Redesigning a nanobody against the chaperone NapD

The surface this nanobody covers on NapD, a chaperone from Gammaproteobacteria, is mostly helix and loop. One helix offers a mixture of charged and small hydrophobic side chains. Beside it, the end of another helix runs into a loop carrying a leucine and a proline, and a glutamate sits farther out toward the edge.

The target sequence, which may represent one domain of the protein: MNLSGILVVVPPARVEDATRALNVLPGVEVHHVEPATGRIVVVQEAETVEGEVAALCRIKALPGVMLAEMVYHVFDETPPERDAIPAEMAES

The starting binder, a nanobody of 116 residues: EVQLVESGGGLVQAGGSLRLFCAASGFTISNQVLAWLRQAPGKRREWVALIFSDGLANYADSVKDRFTISRDNAKNTVSLQMNSLKPEDTAIYFCARGSIYTPALWGQGTQVTVSS

The two are predicted to dock like this:
């Protein structure tokens, strides 16, 4: 499971339509909107890197999008226990 | 109450055409973004097309040049004209309204089946 934080920039006049469009895309959720500057932050989820890239391209293609840039990327936590569990425990 | 209702689905042969309709009630669509999405059995829901409040439309690559989304603000409806249908277009098709502060509103869906 891959999660991406994407900054989307549109003209301020397009912010409402762009936000509404982003909120209808599967795996995309709008987390922050700055109407005066046309900046929108979304989180996008995909099963694969290819799906992540396709979703970014789809966002870039929306009418009025001047910029769509991945600003962070996260995937499902791995089982390795951060808290220094002995290696034989990195078990199952 | 606020809802979207899809209609126009059915069985059609490959290469054929079908037109879906989405009727909105409880709100006016004139300043809304509307979309069509679809979900095939065992697949995740995928975006098909959307239309901005001013009529600008955007399409998934898989349906571009074959599907056309339209809005009729006077009738409070959105439609999807589907031409050159392929078996891989078989899915439940959903109409959706985007939102700024709340989750998108979804319809119940209409089945489209394209036989070879």
């Amino acid at each position: 499971m891959n999660l991406s934080g994407i900054l989307v920039v549109v003209p301020p006049a397009r912010v409402e339509d762009a936000t509404r469009a982003l909120n209808v895309l599967p795996g995309v959720e709008v987390h922050h909107v700055e109407p005066a500057t046309g900046r929108i932050v979304v989180v996008q989820e995909a099963e694969t890197v290819e799906g992540e890239v396709a979703a970014l391209c789809r966002i870039k293609a929306l009418p009025g999008v001047m910029l769509a840039e991945m600003v962070y990327h996260v995937f499902d936590e791995t089982p390795p226990e951060r808290d220094a569990i002995p290696a034989e425990m990195a078990e199952s | 109450e606020v809802q979207l209702v899809e209609s126009g689905g059915g069985l059609v042969q490959a290469g054929g055409s079908l037109r879906l309709f989405c009727a909105a009630s409880g709100f006016t669509i004139s300043n809304q973004v509307l979309a069509w999405l679809r979900q095939a059995p065992g697949k995740r829901r995928e975006w098909v097309a959307l239309i901005f409040s001013d009529g600008l439309a955007n399409y998934a690559d898989s349906v571009k040049d074959r599907f056309t989304i339209s809005r009729d603000n006077a009738k409070n409806t959105v439609s999807l004209q589907m031409n050159s249908l392929k078996p891989e277009d078989t899915a439940i098709y959903f109409c959706a309204r985007g939102s700024i502060y709340t989750p998108a509103l979804w319809g119940q869906g209409t089945q489209v089946t394209v036989s070879s």

Residues are numbered sequentially along each chain, with no antibody numbering scheme. Every structure here, like every gain, loss or tie, is a computational estimate rather than a measurement. Each trial alters the incumbent, the best design so far, and is compared with it.

Trial 1. The first change is S53→T in the binder's CDR2. The serine hydrogen-bonds to D17 on the target helix through both its side chain and its backbone. Threonine is predicted to diminish binding, so the serine stays. T53 still hydrogen-bonds to D17 and now presses against it, but the backbone bond is gone. The extra methyl group probably keeps the loop from settling as closely around the aspartate.

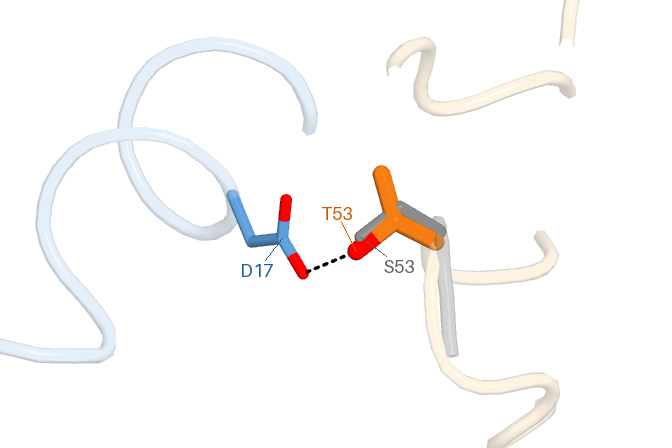
S53→T beside target D17, with the old binder laid onto the new pose; in the close-ups, the old side chain is gray, the new one orange and target residues blue. Throughout, dashed lines are the polar contacts of just the one model drawn; some don't hold up in repeat predictions, and the text doesn't count them.

Trial 2. G55→D puts an acidic side chain on a CDR2 glycine that has no lasting contact with the target. Predicted affinity holds about level, and the change is not kept. The aspartate does not engage NapD either, which may be why it is tolerated. Nearby, binder L50 loses touch with target L62 and binder F52 with target R14, at no evident net cost.

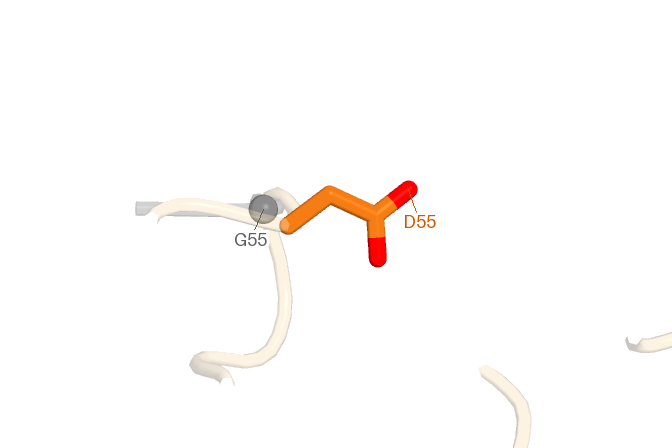
G55→D, with no target residue close enough to be drawn.

Trial 3. Binder L56, also in CDR2, rests against P63 in the target loop, and L56→V shortens it. The prediction is essentially a tie, leaving leucine in place. Valine reaches the same proline, so this contact does not seem to need leucine's full length.

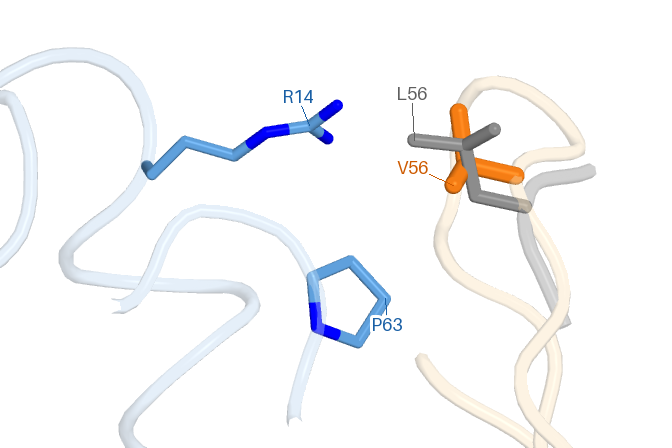
L56→V, shown with target R14 and P63.

Trial 4. In CDR1, Q32→R replaces a glutamine that only grazes the target's R20. The variant comes out behind in the prediction and is dropped. The new arginine brings its positive charge near that of R20, and binder F52 loses its contact with target R14. Repulsion between the arginines is the likelier cause, since the same F52 contact disappears without penalty in trial 2.

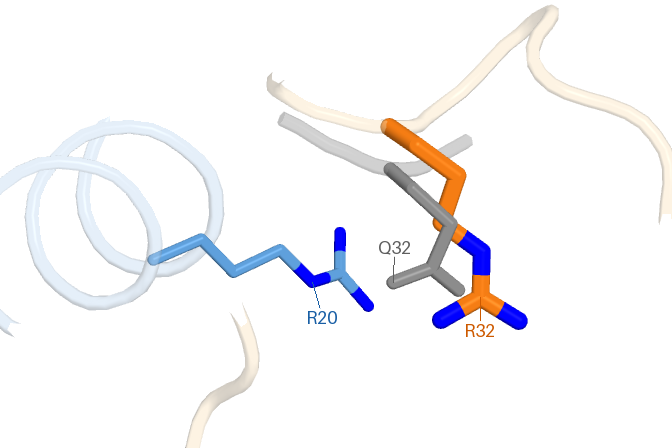
Q32→R next to target R20.

Trial 5. D54→G removes a CDR2 side chain with mixed surroundings: it forms a salt bridge with target R14 but also lies near the negative charge of target D17. Predicted affinity falls, and the incumbent keeps its aspartate. The variant cannot be placed on NapD with confidence, so there are no new contacts to interpret. Plausibly the salt bridge is worth more than the repulsion costs, though glycine could also loosen the loop.

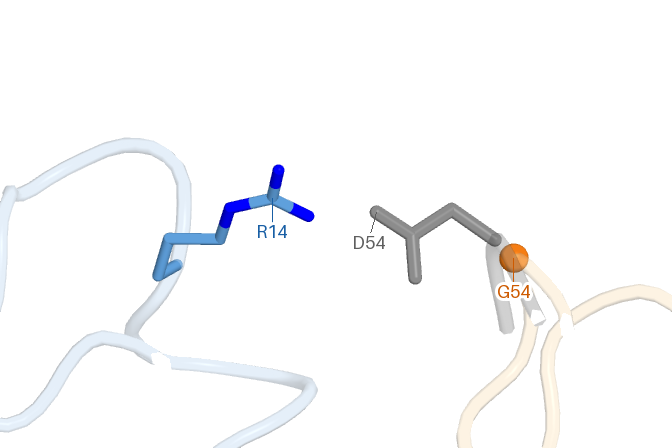
D54→G, shown with target R14.

Trial 6. V33→R/G98→Y enlarges two small binder residues. V33 in CDR1 nestles against D17, R20 and A21 on the target helix, while G98 in CDR3 just brushes target R20 and V24. The pair is predicted to diminish binding sharply and is discarded. No reliable bound arrangement emerges. Both positions face the helix, so crowding is a reasonable guess, and R33 would also put a positive charge near target R20. This trial cannot divide the blame between them.

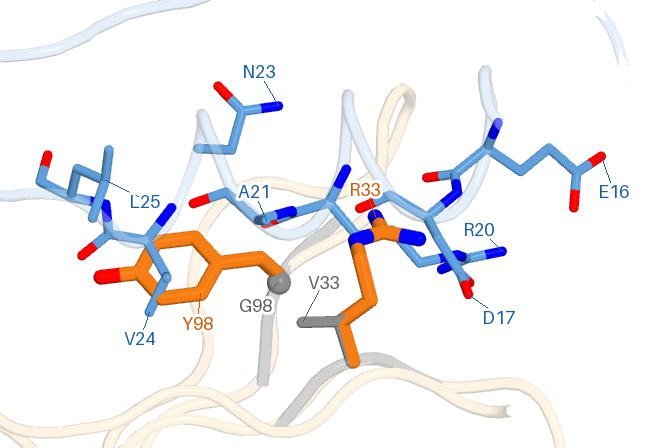
V33→R/G98→Y laid onto the earlier design's pose, with target E16, D17, R20, A21, N23, V24 and L25.

Trial 7. L50→V trims a CDR2 leucine that lies against target A21 and L62, between the helix and the loop. The variant comes out about even in the prediction, and L50 remains. Valine makes only glancing contact with target A21, L62 and P63, but binder F52 now reaches target A18. That added packing may make up for what the shorter side chain gives away.

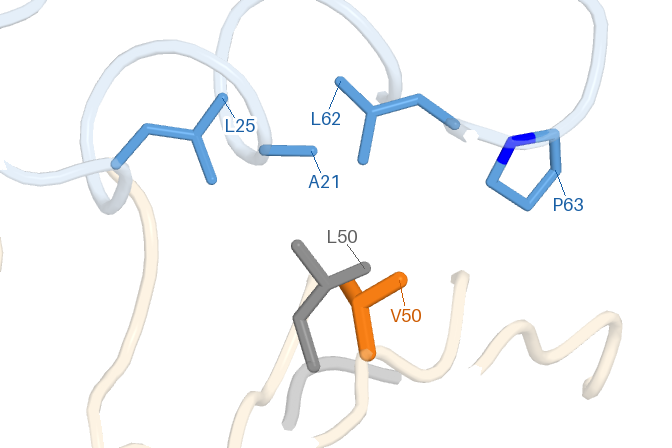
L50→V among target A21, L25, L62 and P63.

Trial 8. G98→Q changes only the CDR3 glycine that skims target R20 and V24. Predicted affinity falls steeply, so the glycine is retained. As in trial 6, the model finds no convincing placement for the binder. A single substitution is enough this time, which suggests that the loop passes too close to the helix to fit a sizeable side chain, or needs a backbone shape that glycine adopts easily. Either explanation would also apply to tyrosine.

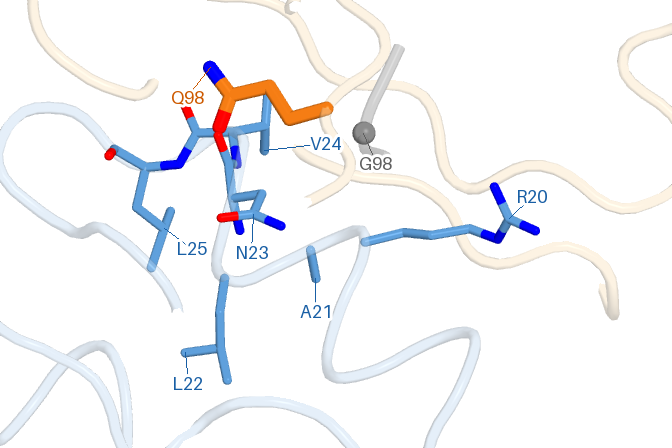
G98→Q laid onto the earlier design's pose, with target R20, A21, L22, N23, V24 and L25.

Trial 9. Binder N58 in CDR2 hydrogen-bonds to the backbone of target A61 and leans on target P63. N58→A cuts it back to a methyl group. This is predicted to boost binding, and the variant becomes the incumbent. The hydrogen bond is lost, as is the contact between binder A104 and target V24, but A58 sits against both L62 and P63 of the target. A small nonpolar group probably suits this hydrophobic spot better than an amide, whose hydrogen bond may not repay the cost of shedding water.

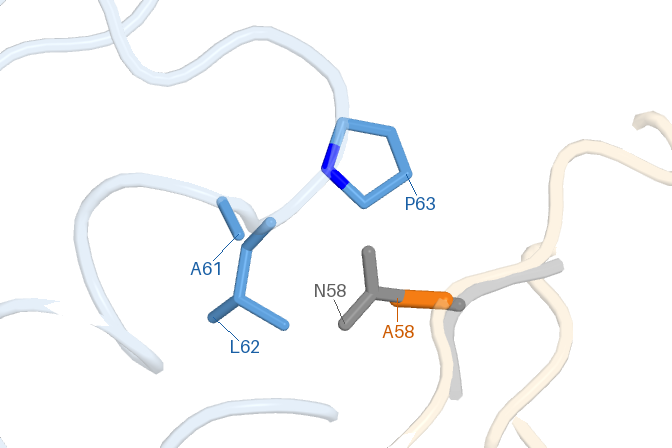
N58→A beside target A61, L62 and P63.

Trial 10. F52→Y/G55→D makes two changes in CDR2. In the incumbent, the F52 ring lies across target D17, A21 and P63, and G55 has no regular partner on NapD. The pair comes out ahead in the prediction, and both changes join A58 in the new incumbent. Y52 keeps the ring's contacts, regains the one with target R14 and adds a hydrogen bond to the backbone of target P63, while D55 stays clear of the target. Tyrosine's hydroxyl offers an appealing explanation, especially as G55→D is neutral in trial 2. That trial uses an earlier incumbent, however, and F52→Y is not tested alone, so the gain belongs to the pair.

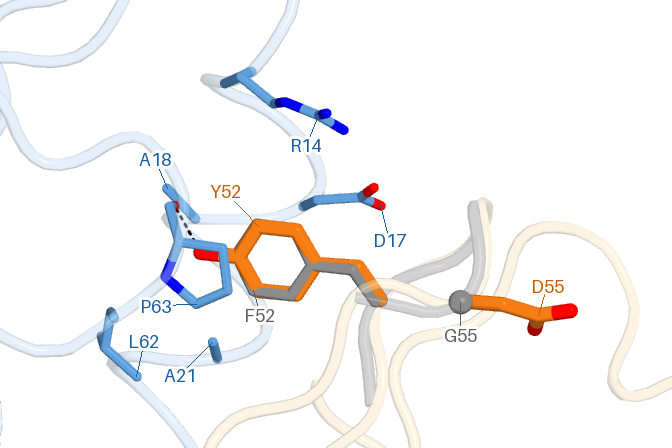
F52→Y/G55→D, shown with target R14, D17, A18, A21, L62 and P63.

Trial 11. L56→K swaps the binder leucine that touches target P63 for a long, positively charged residue. Predicted affinity hardly moves, and the change is set aside. Lysine also lies against the proline, presumably using the hydrocarbon part of its side chain. Together with the valine result, this suggests that position 56 supplies a modest contact that quite different residues can make.

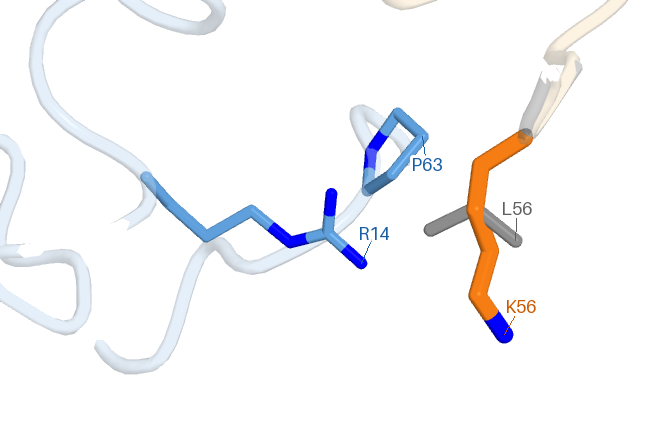
L56→K, shown with target R14 and P63.

Trial 12. T102→S takes a methyl group off a CDR3 threonine that makes no consistent contact with NapD. The change is predicted to leave binding much as it is, so the incumbent stands. Serine comes only fleetingly within reach of target N23 and E29. The position appears too peripheral for so small a difference to matter.

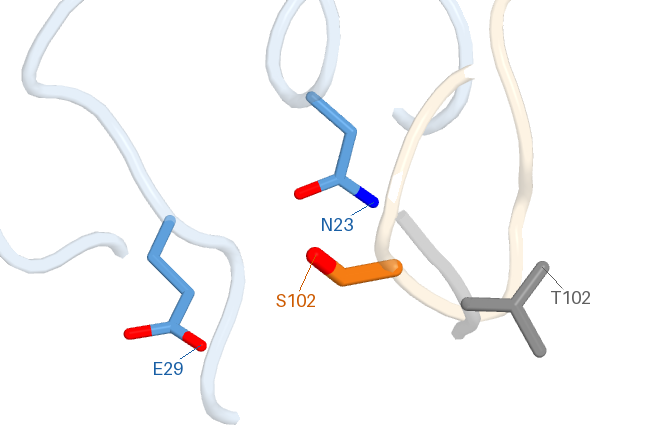
T102→S near target N23 and E29.

Trial 13. V33→F puts an aromatic ring in place of the CDR1 valine that fits against target D17, R20 and A21. Predicted affinity falls, and valine is kept. The ring touches target R20, A21 and V24 but not D17, and the surrounding contacts shift. Binder L50 leaves target A21 and L62 for P63. Binder G98 gains a backbone hydrogen bond to target R20, while binder R97 ends up near that same positive side chain. The larger residue seems to disturb how the binder sits on the helix, a reading that also fits the arginine variant in trial 6.

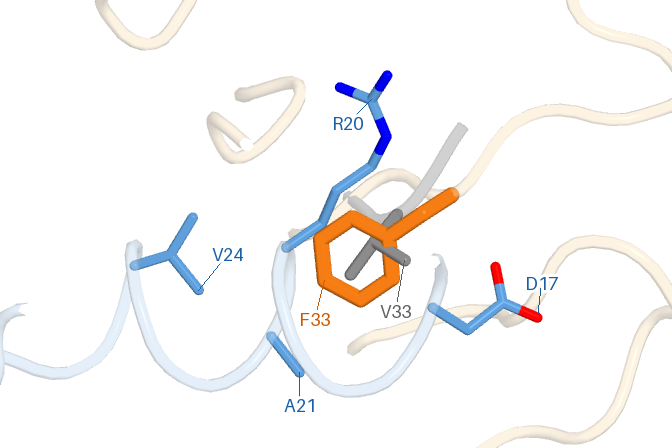
V33→F against target D17, R20, A21 and V24.

Trial 14. S99→E/T102→S alters two CDR3 residues. S99 hydrogen-bonds through its backbone to target N23, and T102 has no stable contact. The prediction puts the variant roughly level with the incumbent, and neither change is carried forward. E99 preserves the backbone bond, while S102 only brushes target N23. Binder G98 gains a backbone hydrogen bond to target R20 and binder A104 touches target V24 again, without a net benefit. Position 99 probably tolerates the swap because its bond does not depend on the side chain.

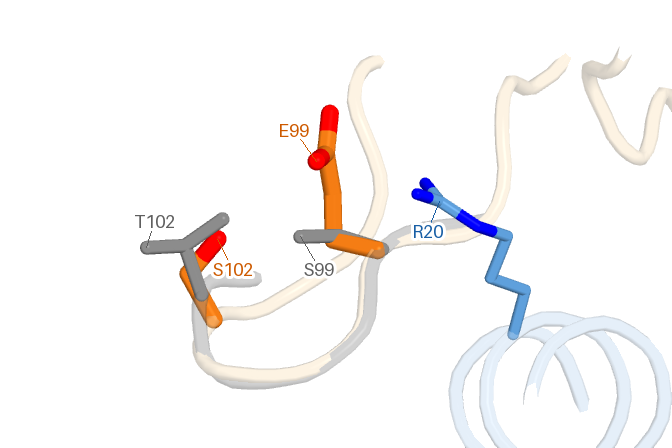
S99→E/T102→S, shown with target R20.

Trial 15. Y52→N/R97→Y removes a ring from CDR2 and adds one to CDR3. Y52 spans target R14, D17, A21 and P63 and hydrogen-bonds to the proline's backbone, whereas R97 has only marginal contact with target V24. The variant comes out far behind in the prediction and is rejected. Its position on the target is too uncertain to read contacts from. Asparagine is unlikely to cover the surface that tyrosine does, but the change at 97 could contribute as well.

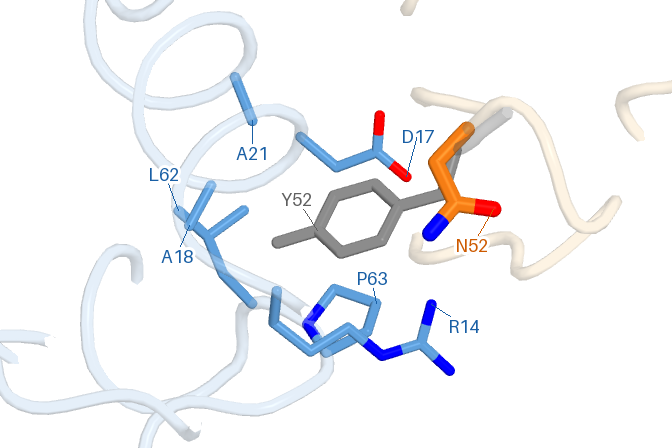
Y52→N laid onto the earlier design's pose, with target R14, D17, A18, A21, L62 and P63.

Trial 16. With Y52→T/L56→F, the binder exchanges the tyrosine bridging the target's helix and loop for threonine, and the leucine on target P63 for phenylalanine. Predicted affinity falls a long way, leaving the incumbent unchanged. T52 touches only P63, having lost the helix contacts and the hydrogen bond. F56 reaches target R14 and P63, and binder A104 meets target V24. A ring at 56 apparently cannot stand in for one at 52, although the effects of the two changes are not separated.

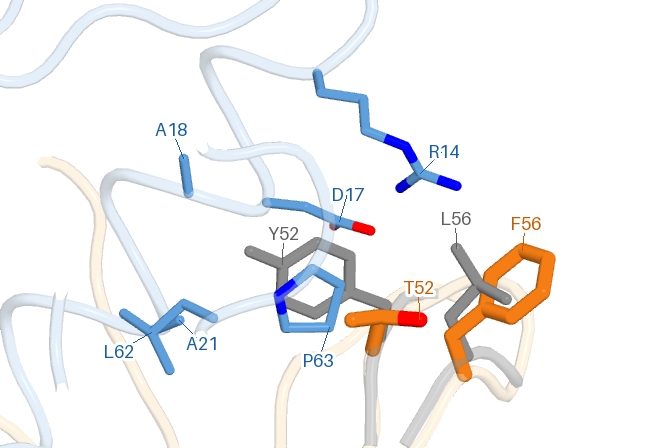
Y52→T/L56→F, shown with target R14, D17, A18, A21, L62 and P63.

Trial 17. Y52→I replaces the same tyrosine on its own, putting a branched hydrophobic residue where the ring meets target R14, D17, A21 and P63. This is predicted to diminish binding greatly, and Y52 stays. The modelled binder adopts a different pose, with I52 against target V41 and V71, outside the original site. Hydrophobicity alone therefore seems insufficient. A broad, flat ring that reaches both helix and loop would explain why phenylalanine and tyrosine are accommodated while the asparagine, threonine and isoleucine variants fare so poorly.

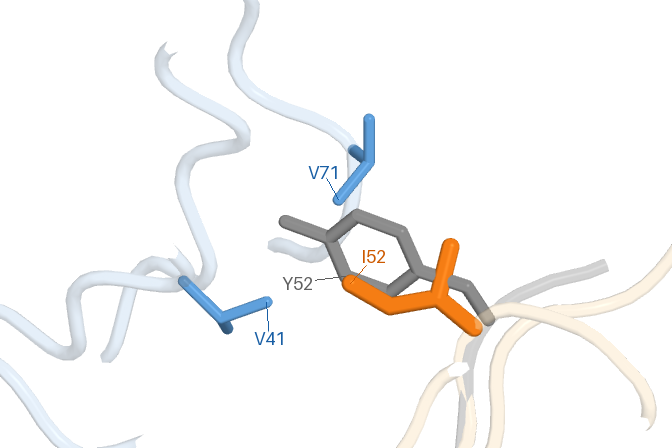
Y52→I with target V41 and V71, the old binder laid onto the new pose.

Trial 18. S53→H/A96→F enlarges the CDR2 serine whose side chain and backbone bond to target D17, along with a CDR3 alanine that lightly touches target V24. The pair comes out well behind in the prediction, by a large margin, and is not adopted. H53 touches and hydrogen-bonds to D17 but lacks the backbone bond, just as threonine does in trial 1. F96 finds no lasting target contact, and binder Q32 gains a hydrogen bond to target R20. Extra bulk at 53 may again be unsettling the fit, but the phenylalanine could also account for much of the loss.

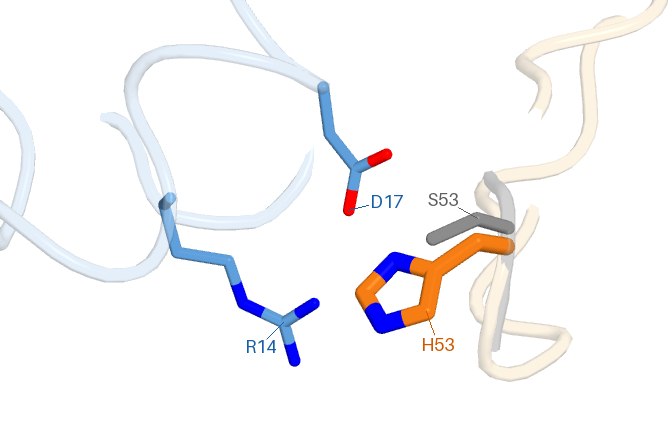
S53→H, shown with target R14 and D17.

The best design overall is the one from trial 10, carrying F52→Y/G55→D/N58→A. It comes out far ahead of the starting nanobody in the prediction, and its modelled interface is moderately confident.

Its sequence: EVQLVESGGGLVQAGGSLRLFCAASGFTISNQVLAWLRQAPGKRREWVALIYSDDLAAYADSVKDRFTISRDNAKNTVSLQMNSLKPEDTAIYFCARGSIYTPALWGQGTQVTVSS

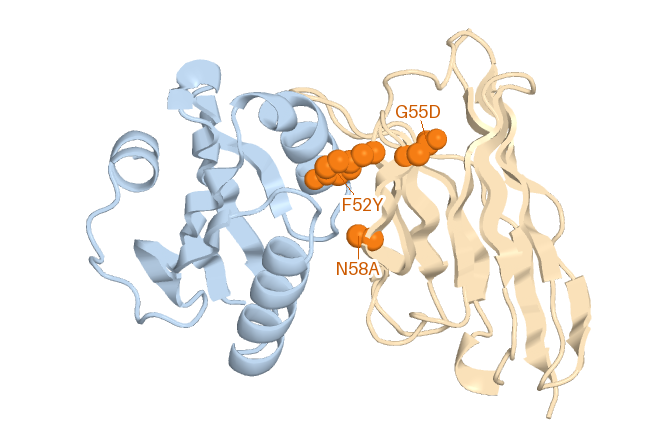
The whole final complex, with the target pale blue, the binder pale orange and the side chains that differ from the start as orange spheres.

Against this face of NapD, the predictions favor a CDR2 that bridges the helix at R14 to A21 and the loop at L62 and P63. That means an aromatic ring at binder position 52, with tyrosine able to bond to the P63 backbone, a serine at 53 for target D17, and an aspartate at 54 for target R14. At 58, a small nonpolar residue is preferred to asparagine. The binder residues facing the helix do best when compact, with valine at 33 and glycine at 98.

The modelled interface also relies on positions these trials leave untested. Binder I100 lies along target E16, T19 and R20. In the framework, L37 meets target P26, W47 meets target L25 and R58, and R44 forms a salt bridge with target E47. Binder positions 50, 55, 56, 99 and 102 show some latitude, at least for the residues tried. The predictions argue against giving up the ring at 52 or the aspartate at 54, adding bulk at 33, 53 or 98, and placing a positive charge beside the target's R20.